# Designing a minibinder against YhbY

The binder covers a surface of YhbY, a ribosome assembly RNA-binding protein from Erysipelothrix sp., that comprises an exposed, largely hydrophobic β-strand, its neighboring strands, a helix and loops rich in polar and basic residues. All structures and binding outcomes described here are computed, not measured.

Target sequence: MILNNQQKKFLKSLGHELRAVVMVGKDGVNPALILNLKQALNAHELVKVSMLNTSPITVNEAAIELASETKSEVVSKVGRVIVLYKQSEKKLIQLPK

Starting 70-residue binder: MEVVTESGNFTEEEVRERALEMVDFVKENPEFAGELASIGIKDPESGKYYLLYVEVYDEDNLRIKELKEQ

Structure prediction before any mutation:
Amino acid sequence: MILNNQQKKFLKSLGHELRAVVMVGKDGVNPALILNLKQALNAHELVKVSMLNTSPITVNEAAIELASETKSEVVSKVGRVIVLYKQSEKKLIQLPK
Amino acid sequence: MEVVTESGNFTEEEVRERALEMVDFVKENPEFAGELASIGIKDPESGKYYLLYVEVYDEDNLRIKELKEQ
Repeated sequence: MILNNQQKKFLKSLGHELRAVVMVGKDGVNPALILNLKQALNAHELVKVSMLNTSPITVNEAAIELASETKSEVVSKVGRVIVLYKQSEKKLIQLPK
Repeated sequence: MEVVTESGNFTEEEVRERALEMVDFVKENPEFAGELASIGIKDPESGKYYLLYVEVYDEDNLRIKELKEQ
């Protein structure tokens, strides 16, 4: 899915308000993480991921890999925090035009 | 700290180690203190993965909420 700049800005603002977070630690990107992210994206469409100091990969590498594995879009990458977006069948988040 | 290890080989120390990784992050990002966090961890003996759910405040105040097999 291709997001325009207004849609990315909207999703970034929503992502800032997210309280729950999925973390990447010394076990890195792994099948449990990917399954958890797919389920969270399906349930909420917008998910916050953070990279712990123990992560074997960087935030830039994680953003690419996680978006690829979950077929989602990176809508925010600030410091070590990534926000991923994927529209579900329920279309919970209404994107602006 | 309560740990469920029915099908895994996680010691209390191993679970605490993973939770402590989150403390360093919360120290650098205090807005996350007390928020629910999850992390995927591997049991090296079984090869199975688990989701560990934690509320992290600081190194003396960690609340393990759930450890759950995938």

The binder's first strand pairs with the target's, with Leu36 and Ser38 hydrogen bonding to the backbone of target Val21 and Met23. Alongside it, the binder's first helix lays Phe25 over target Met23 and Leu52. Every substitution is in the binder, and each design is compared with the template, the best design so far.

## Design 1

What does Gly40Asn, in the first strand, do to binding?

Prediction: Affinity rises. Glycine offers only a backbone hydrogen bond to target Asn30, whereas asparagine rests against Ala32 and Leu33 of the target helix. Binder Gln70 gains a hydrogen bond to the Ala32 backbone. Better coverage of this helix may outweigh the losses, which include the salt bridge from binder Glu17 to target Lys26. Asn40 joins the template.

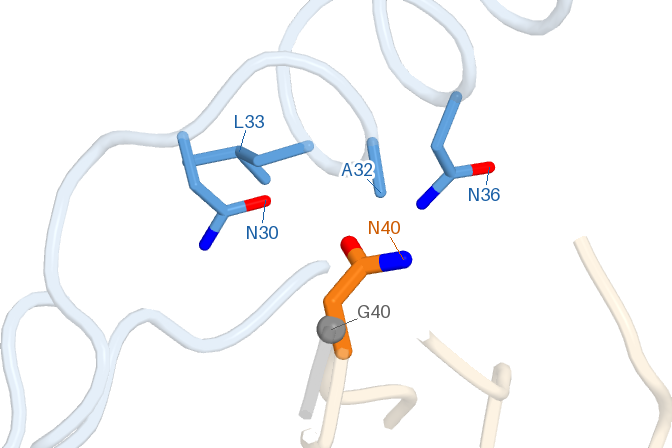
Gly40Asn near target Asn30, Ala32, Leu33 and Asn36, with the old residue in gray, the new in orange and the target in blue. In every panel, a dashed line is a polar contact in that particular model; the description keeps to bonds found in a majority of the models.

## Design 2

How does the same strand respond to Ser38Ile/Ile39Gly?

Prediction: Affinity falls sharply. In the template, Ser38 pairs with the backbone of target Val21 and Met23, and Ile39 touches Met23. The new complex cannot be modelled reliably, so its contacts are unknown. Glycine removes a hydrophobic side chain and may loosen the strand, but the two effects cannot be separated.

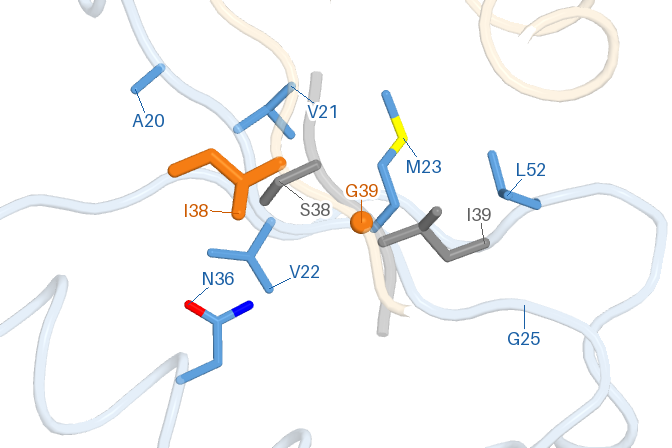
Ser38Ile/Ile39Gly beside target residues including Val21, Val22 and Met23.

## Design 3

What follows from Lys42Phe, farther along that strand?

Prediction: Affinity falls. Both residues make a backbone hydrogen bond to target Asp27, while elsewhere binder Phe25 loses contact with target Val81. A positive side chain may suit the neighborhood of an aspartate better than an aromatic ring does.

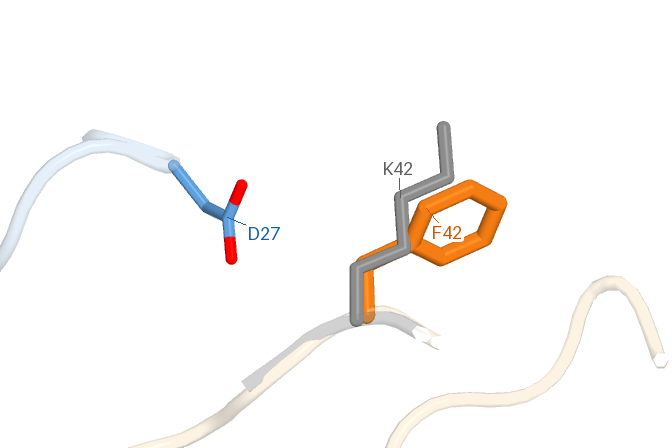
Lys42Phe near target Asp27.

## Design 4

Does Ile39Leu, which moves a side-chain branch, matter?

Prediction: Affinity holds steady. Leucine lies against target Met23 as isoleucine does, suggesting that either hydrophobic shape serves. The template keeps Ile39.

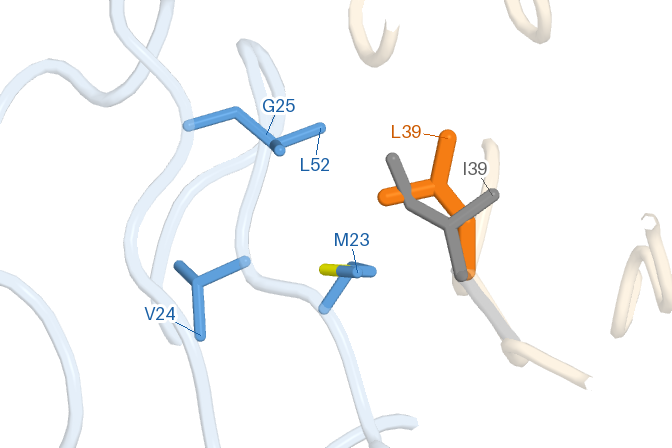
Ile39Leu with target Met23, Val24, Gly25 and Leu52.

## Design 5

What happens when Glu35Arg reverses a charge in the loop before the first strand?

Prediction: There is little change in affinity. Arginine gives up glutamate's salt bridge with target Arg19 and sits near the like charge of Lys48. It still touches Arg19 and adds a hydrogen bond to the target Leu18 backbone, which may compensate. Glu35 stays.

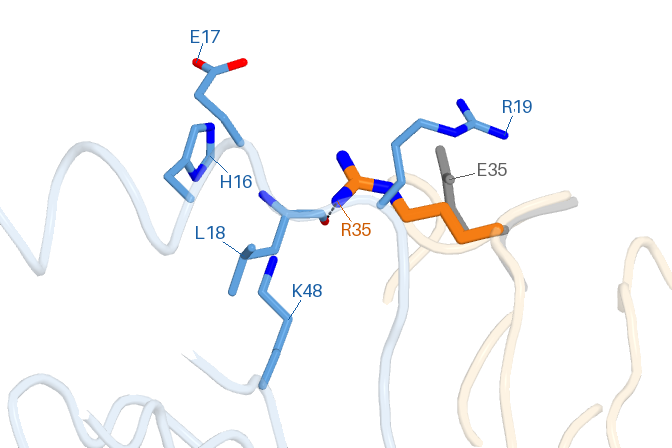
Glu35Arg near target Leu18, Arg19 and Lys48.

## Design 6

How does Ile39Leu/Leu51Glu, spanning the first and second strands, fare?

Prediction: Affinity stays level. Leu39 again meets target Met23, and Glu51 keeps leucine's contact with target Asn36 while adding a hydrogen bond to it. Since Ile39Leu alone is neutral, position 51 appears to tolerate a polar residue. Neither substitution is kept.

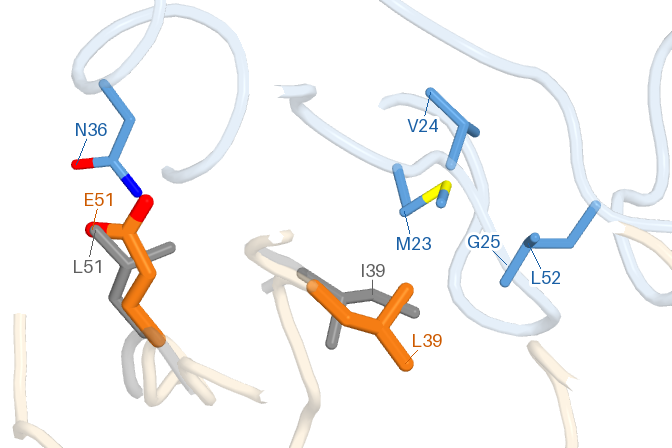
Ile39Leu/Leu51Glu with target residues including Met23 and Asn36.

## Design 7

What is the effect of Glu45Lys, in the loop between those strands?

Prediction: Affinity rises. Neither side chain makes a lasting contact with the target, so the contacts do not explain the gain. Lys45 is carried forward.

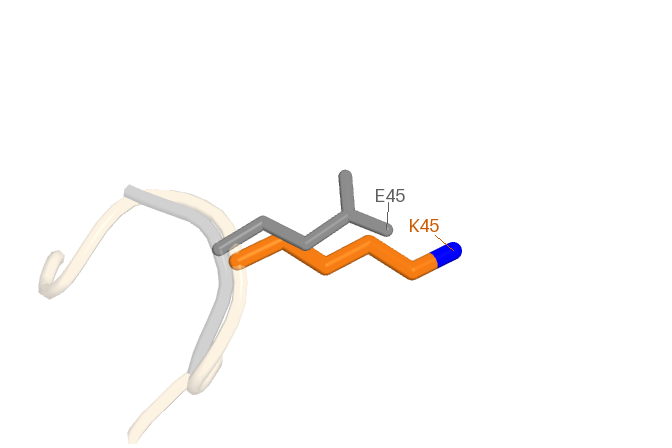
Glu45Lys, with no target residue close enough to be drawn.

## Design 8

What does Ala37Met, in the first strand, do?

Prediction: Affinity falls steeply. Methionine touches target Met23 just as alanine does. Elsewhere, binder Glu21 loses its hydrogen bond to the target Lys26 backbone, and binder Ser38 gains one to target Asn36. These shifts hardly explain so large a drop.

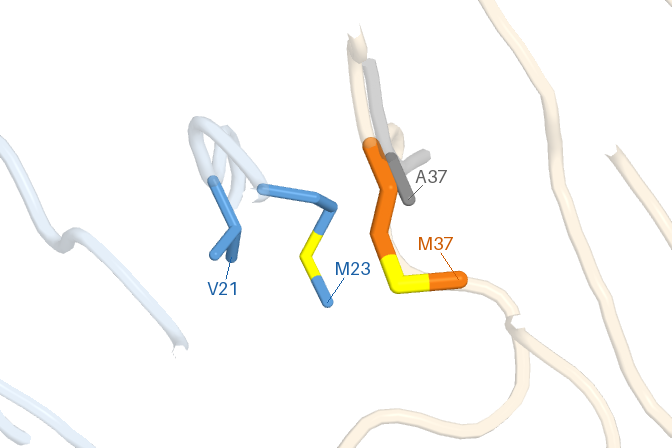
Ala37Met beside target Val21 and Met23.

## Design 9

Does removing a hydroxyl from the second strand with Tyr49Phe make a difference?

Prediction: Affinity is essentially unchanged. Either ring sits against target Asn30 and Ala32, so the hydroxyl seems dispensable. Tyr49 remains.

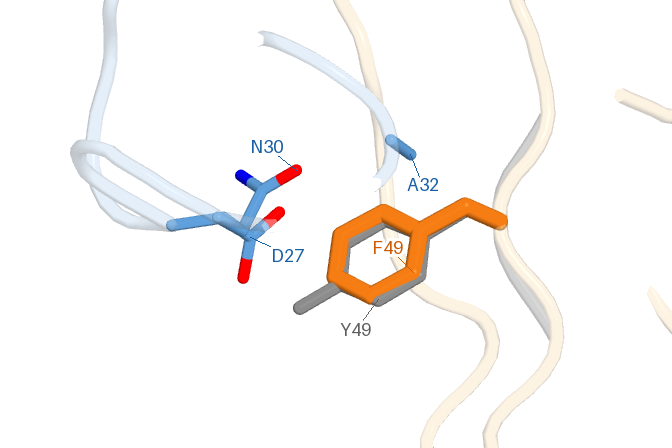
Tyr49Phe near target Asp27, Asn30 and Ala32.

## Design 10

What comes of Glu21Thr/Glu35His, in the first helix and the loop after it?

Prediction: Affinity falls. Threonine still touches target Thr54 but lacks glutamate's hydrogen bonds to that residue and to the Lys26 backbone. His35 keeps contact with target Arg19 and hydrogen bonds to it. The shorter reach at position 21 is a plausible cause, though neither substitution is tested alone.

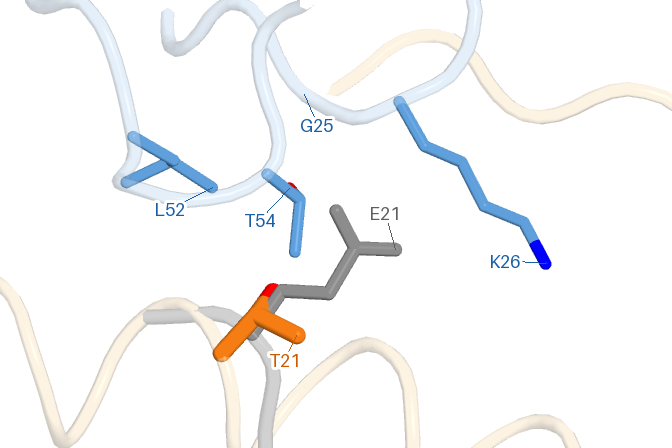
Glu21Thr with target Gly25, Lys26, Leu52 and Thr54.

## Design 11

How does Glu35Tyr affect binding?

Prediction: Affinity rises. Where glutamate touches only target Arg19, tyrosine spreads across Leu18, Arg19, Ala20 and Val21 and hydrogen bonds to Lys48 and the Leu18 backbone. Binder Leu36 also gains a backbone hydrogen bond with Arg19. A broad ring with a polar tip seems well matched to this mixed hydrophobic and basic patch. Tyr35 enters the template.

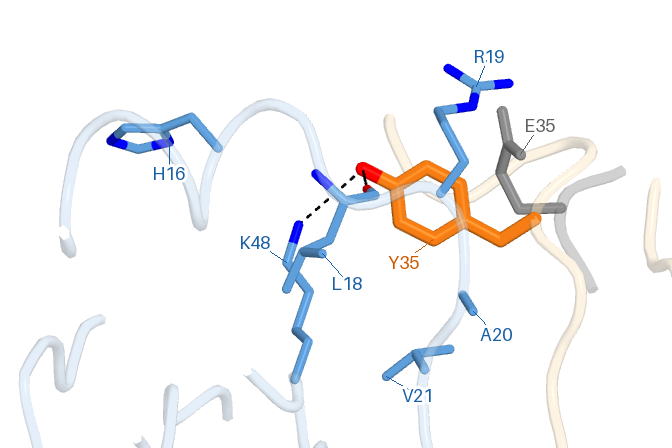
Glu35Tyr with target residues including Leu18, Arg19, Val21 and Lys48.

## Design 12

What about Glu69Leu, in the third strand?

Prediction: Affinity barely moves. Neither residue engages the target consistently, and the loss of the salt bridge between binder Glu17 and target Lys26 has no evident cost. Glu69 stays.

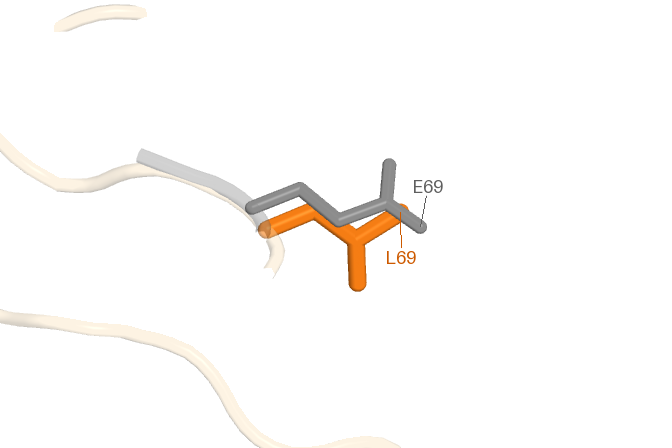
Glu69Leu, with no target residue near enough to show.

## Design 13

What happens with Tyr35Asp?

Prediction: Affinity falls. Aspartate forms a salt bridge with target Arg19 but surrenders tyrosine's hydrogen bonds and its contacts with Leu18, Ala20 and Val21. Coverage apparently matters more here than complementary charge.

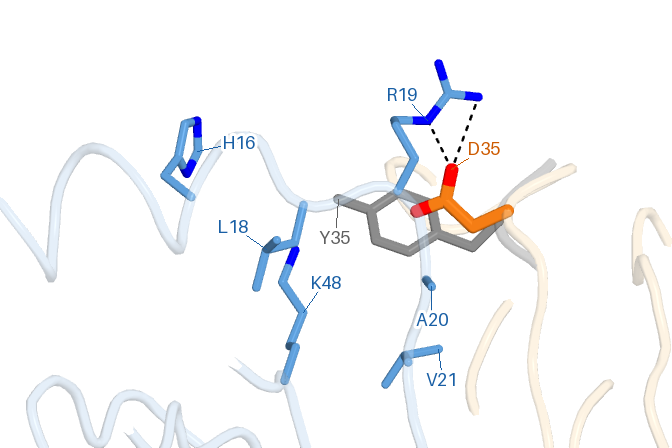
Tyr35Asp with target residues including Arg19, Val21 and Lys48.

## Design 14

How does Glu21Phe/Lys42His, in the first helix and first strand, compare?

Prediction: Affinity falls a long way. Phe21 meets target Leu52 but abandons glutamate's contact and hydrogen bond with Thr54. His42 loses lysine's faint contact with target Asp27, and binder Glu17 and Arg18 disengage from target Lys26. Disruption of this polar region is a likely cause, but either substitution could be responsible.

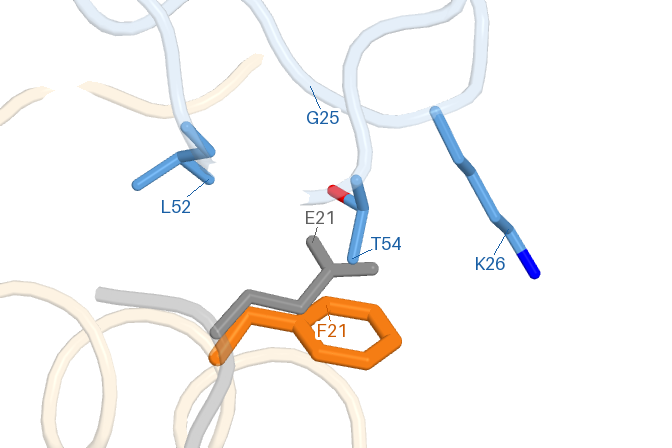
Glu21Phe with target Gly25, Lys26, Leu52 and Thr54.

## Design 15

What results from Glu28Gln/Ala37Met, also in the first helix and first strand?

Prediction: Affinity rises. Gln28 preserves glutamate's hydrogen bond to target Asn53 without the charge. Met37 reaches target Val21 as well as Met23, and binder Leu36 now touches target Ala20. Ala37Met fares badly in design 8, so its effect appears to depend on context, perhaps on Gln28 or the newer Tyr35. Neither substitution can be credited alone, and both are kept.

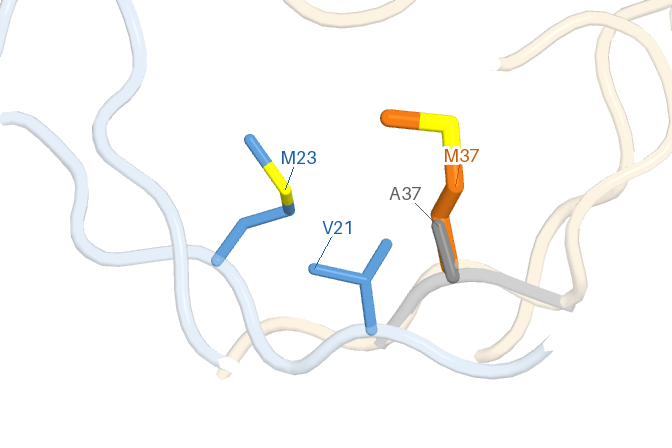
Ala37Met with target Val21 and Met23.

## Design 16

What does Met22Arg, in the first helix, do?

Prediction: Affinity falls markedly. Both side chains only graze target Met23 and Leu52, so the contacts reveal little. A charge may be costly beside these hydrophobic residues, or methionine may support the binder's own fold.

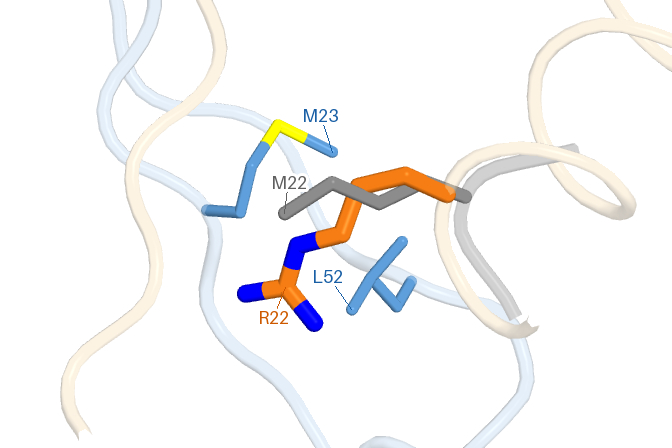
Met22Arg near target Met23 and Leu52.

## The final design

Design 15 is the best overall, carrying Glu28Gln/Glu35Tyr/Ala37Met/Gly40Asn/Glu45Lys. Its interface is modelled with confidence, and its predicted affinity is far above that of the starting binder.

Final sequence: MEVVTESGNFTEEEVRERALEMVDFVKQNPEFAGYLMSINIKDPKSGKYYLLYVEVYDEDNLRIKELKEQ

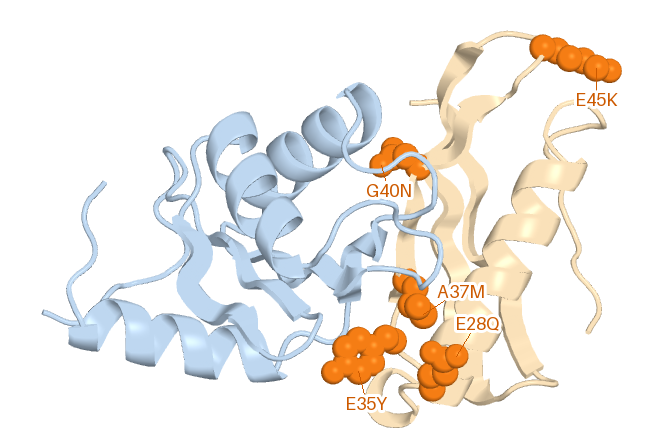
The final complex, with the target pale blue, the binder pale orange and side chains that differ from the start as orange spheres.

## What this target wants

The predictions favor a binder strand whose residues 36 and 38 pair with the backbone of target Arg19, Val21 and Met23. Hydrophobic side chains surround this pairing: binder Phe25, Phe32, isoleucine or leucine at 39, and methionine at 37, though the last succeeds only in the final combination.

At the edges, they favor tyrosine at binder position 35, against target Arg19, Val21 and Lys48, and asparagine over glycine at 40, against target Ala32. The best designs retain Glu21 for hydrogen bonding to target Thr54 and a polar residue at 28 for target Asn53. Lys45 is favored for reasons the contacts leave open, while positions 49, 51 and 69 tolerate the changes tried.

The predictions argue against arginine at binder position 22, phenylalanine at 42, exchanging Tyr35 for a short acidic residue, and combining Ile38 with Gly39. Replacing Glu21 also looks risky, although that evidence comes only from paired substitutions.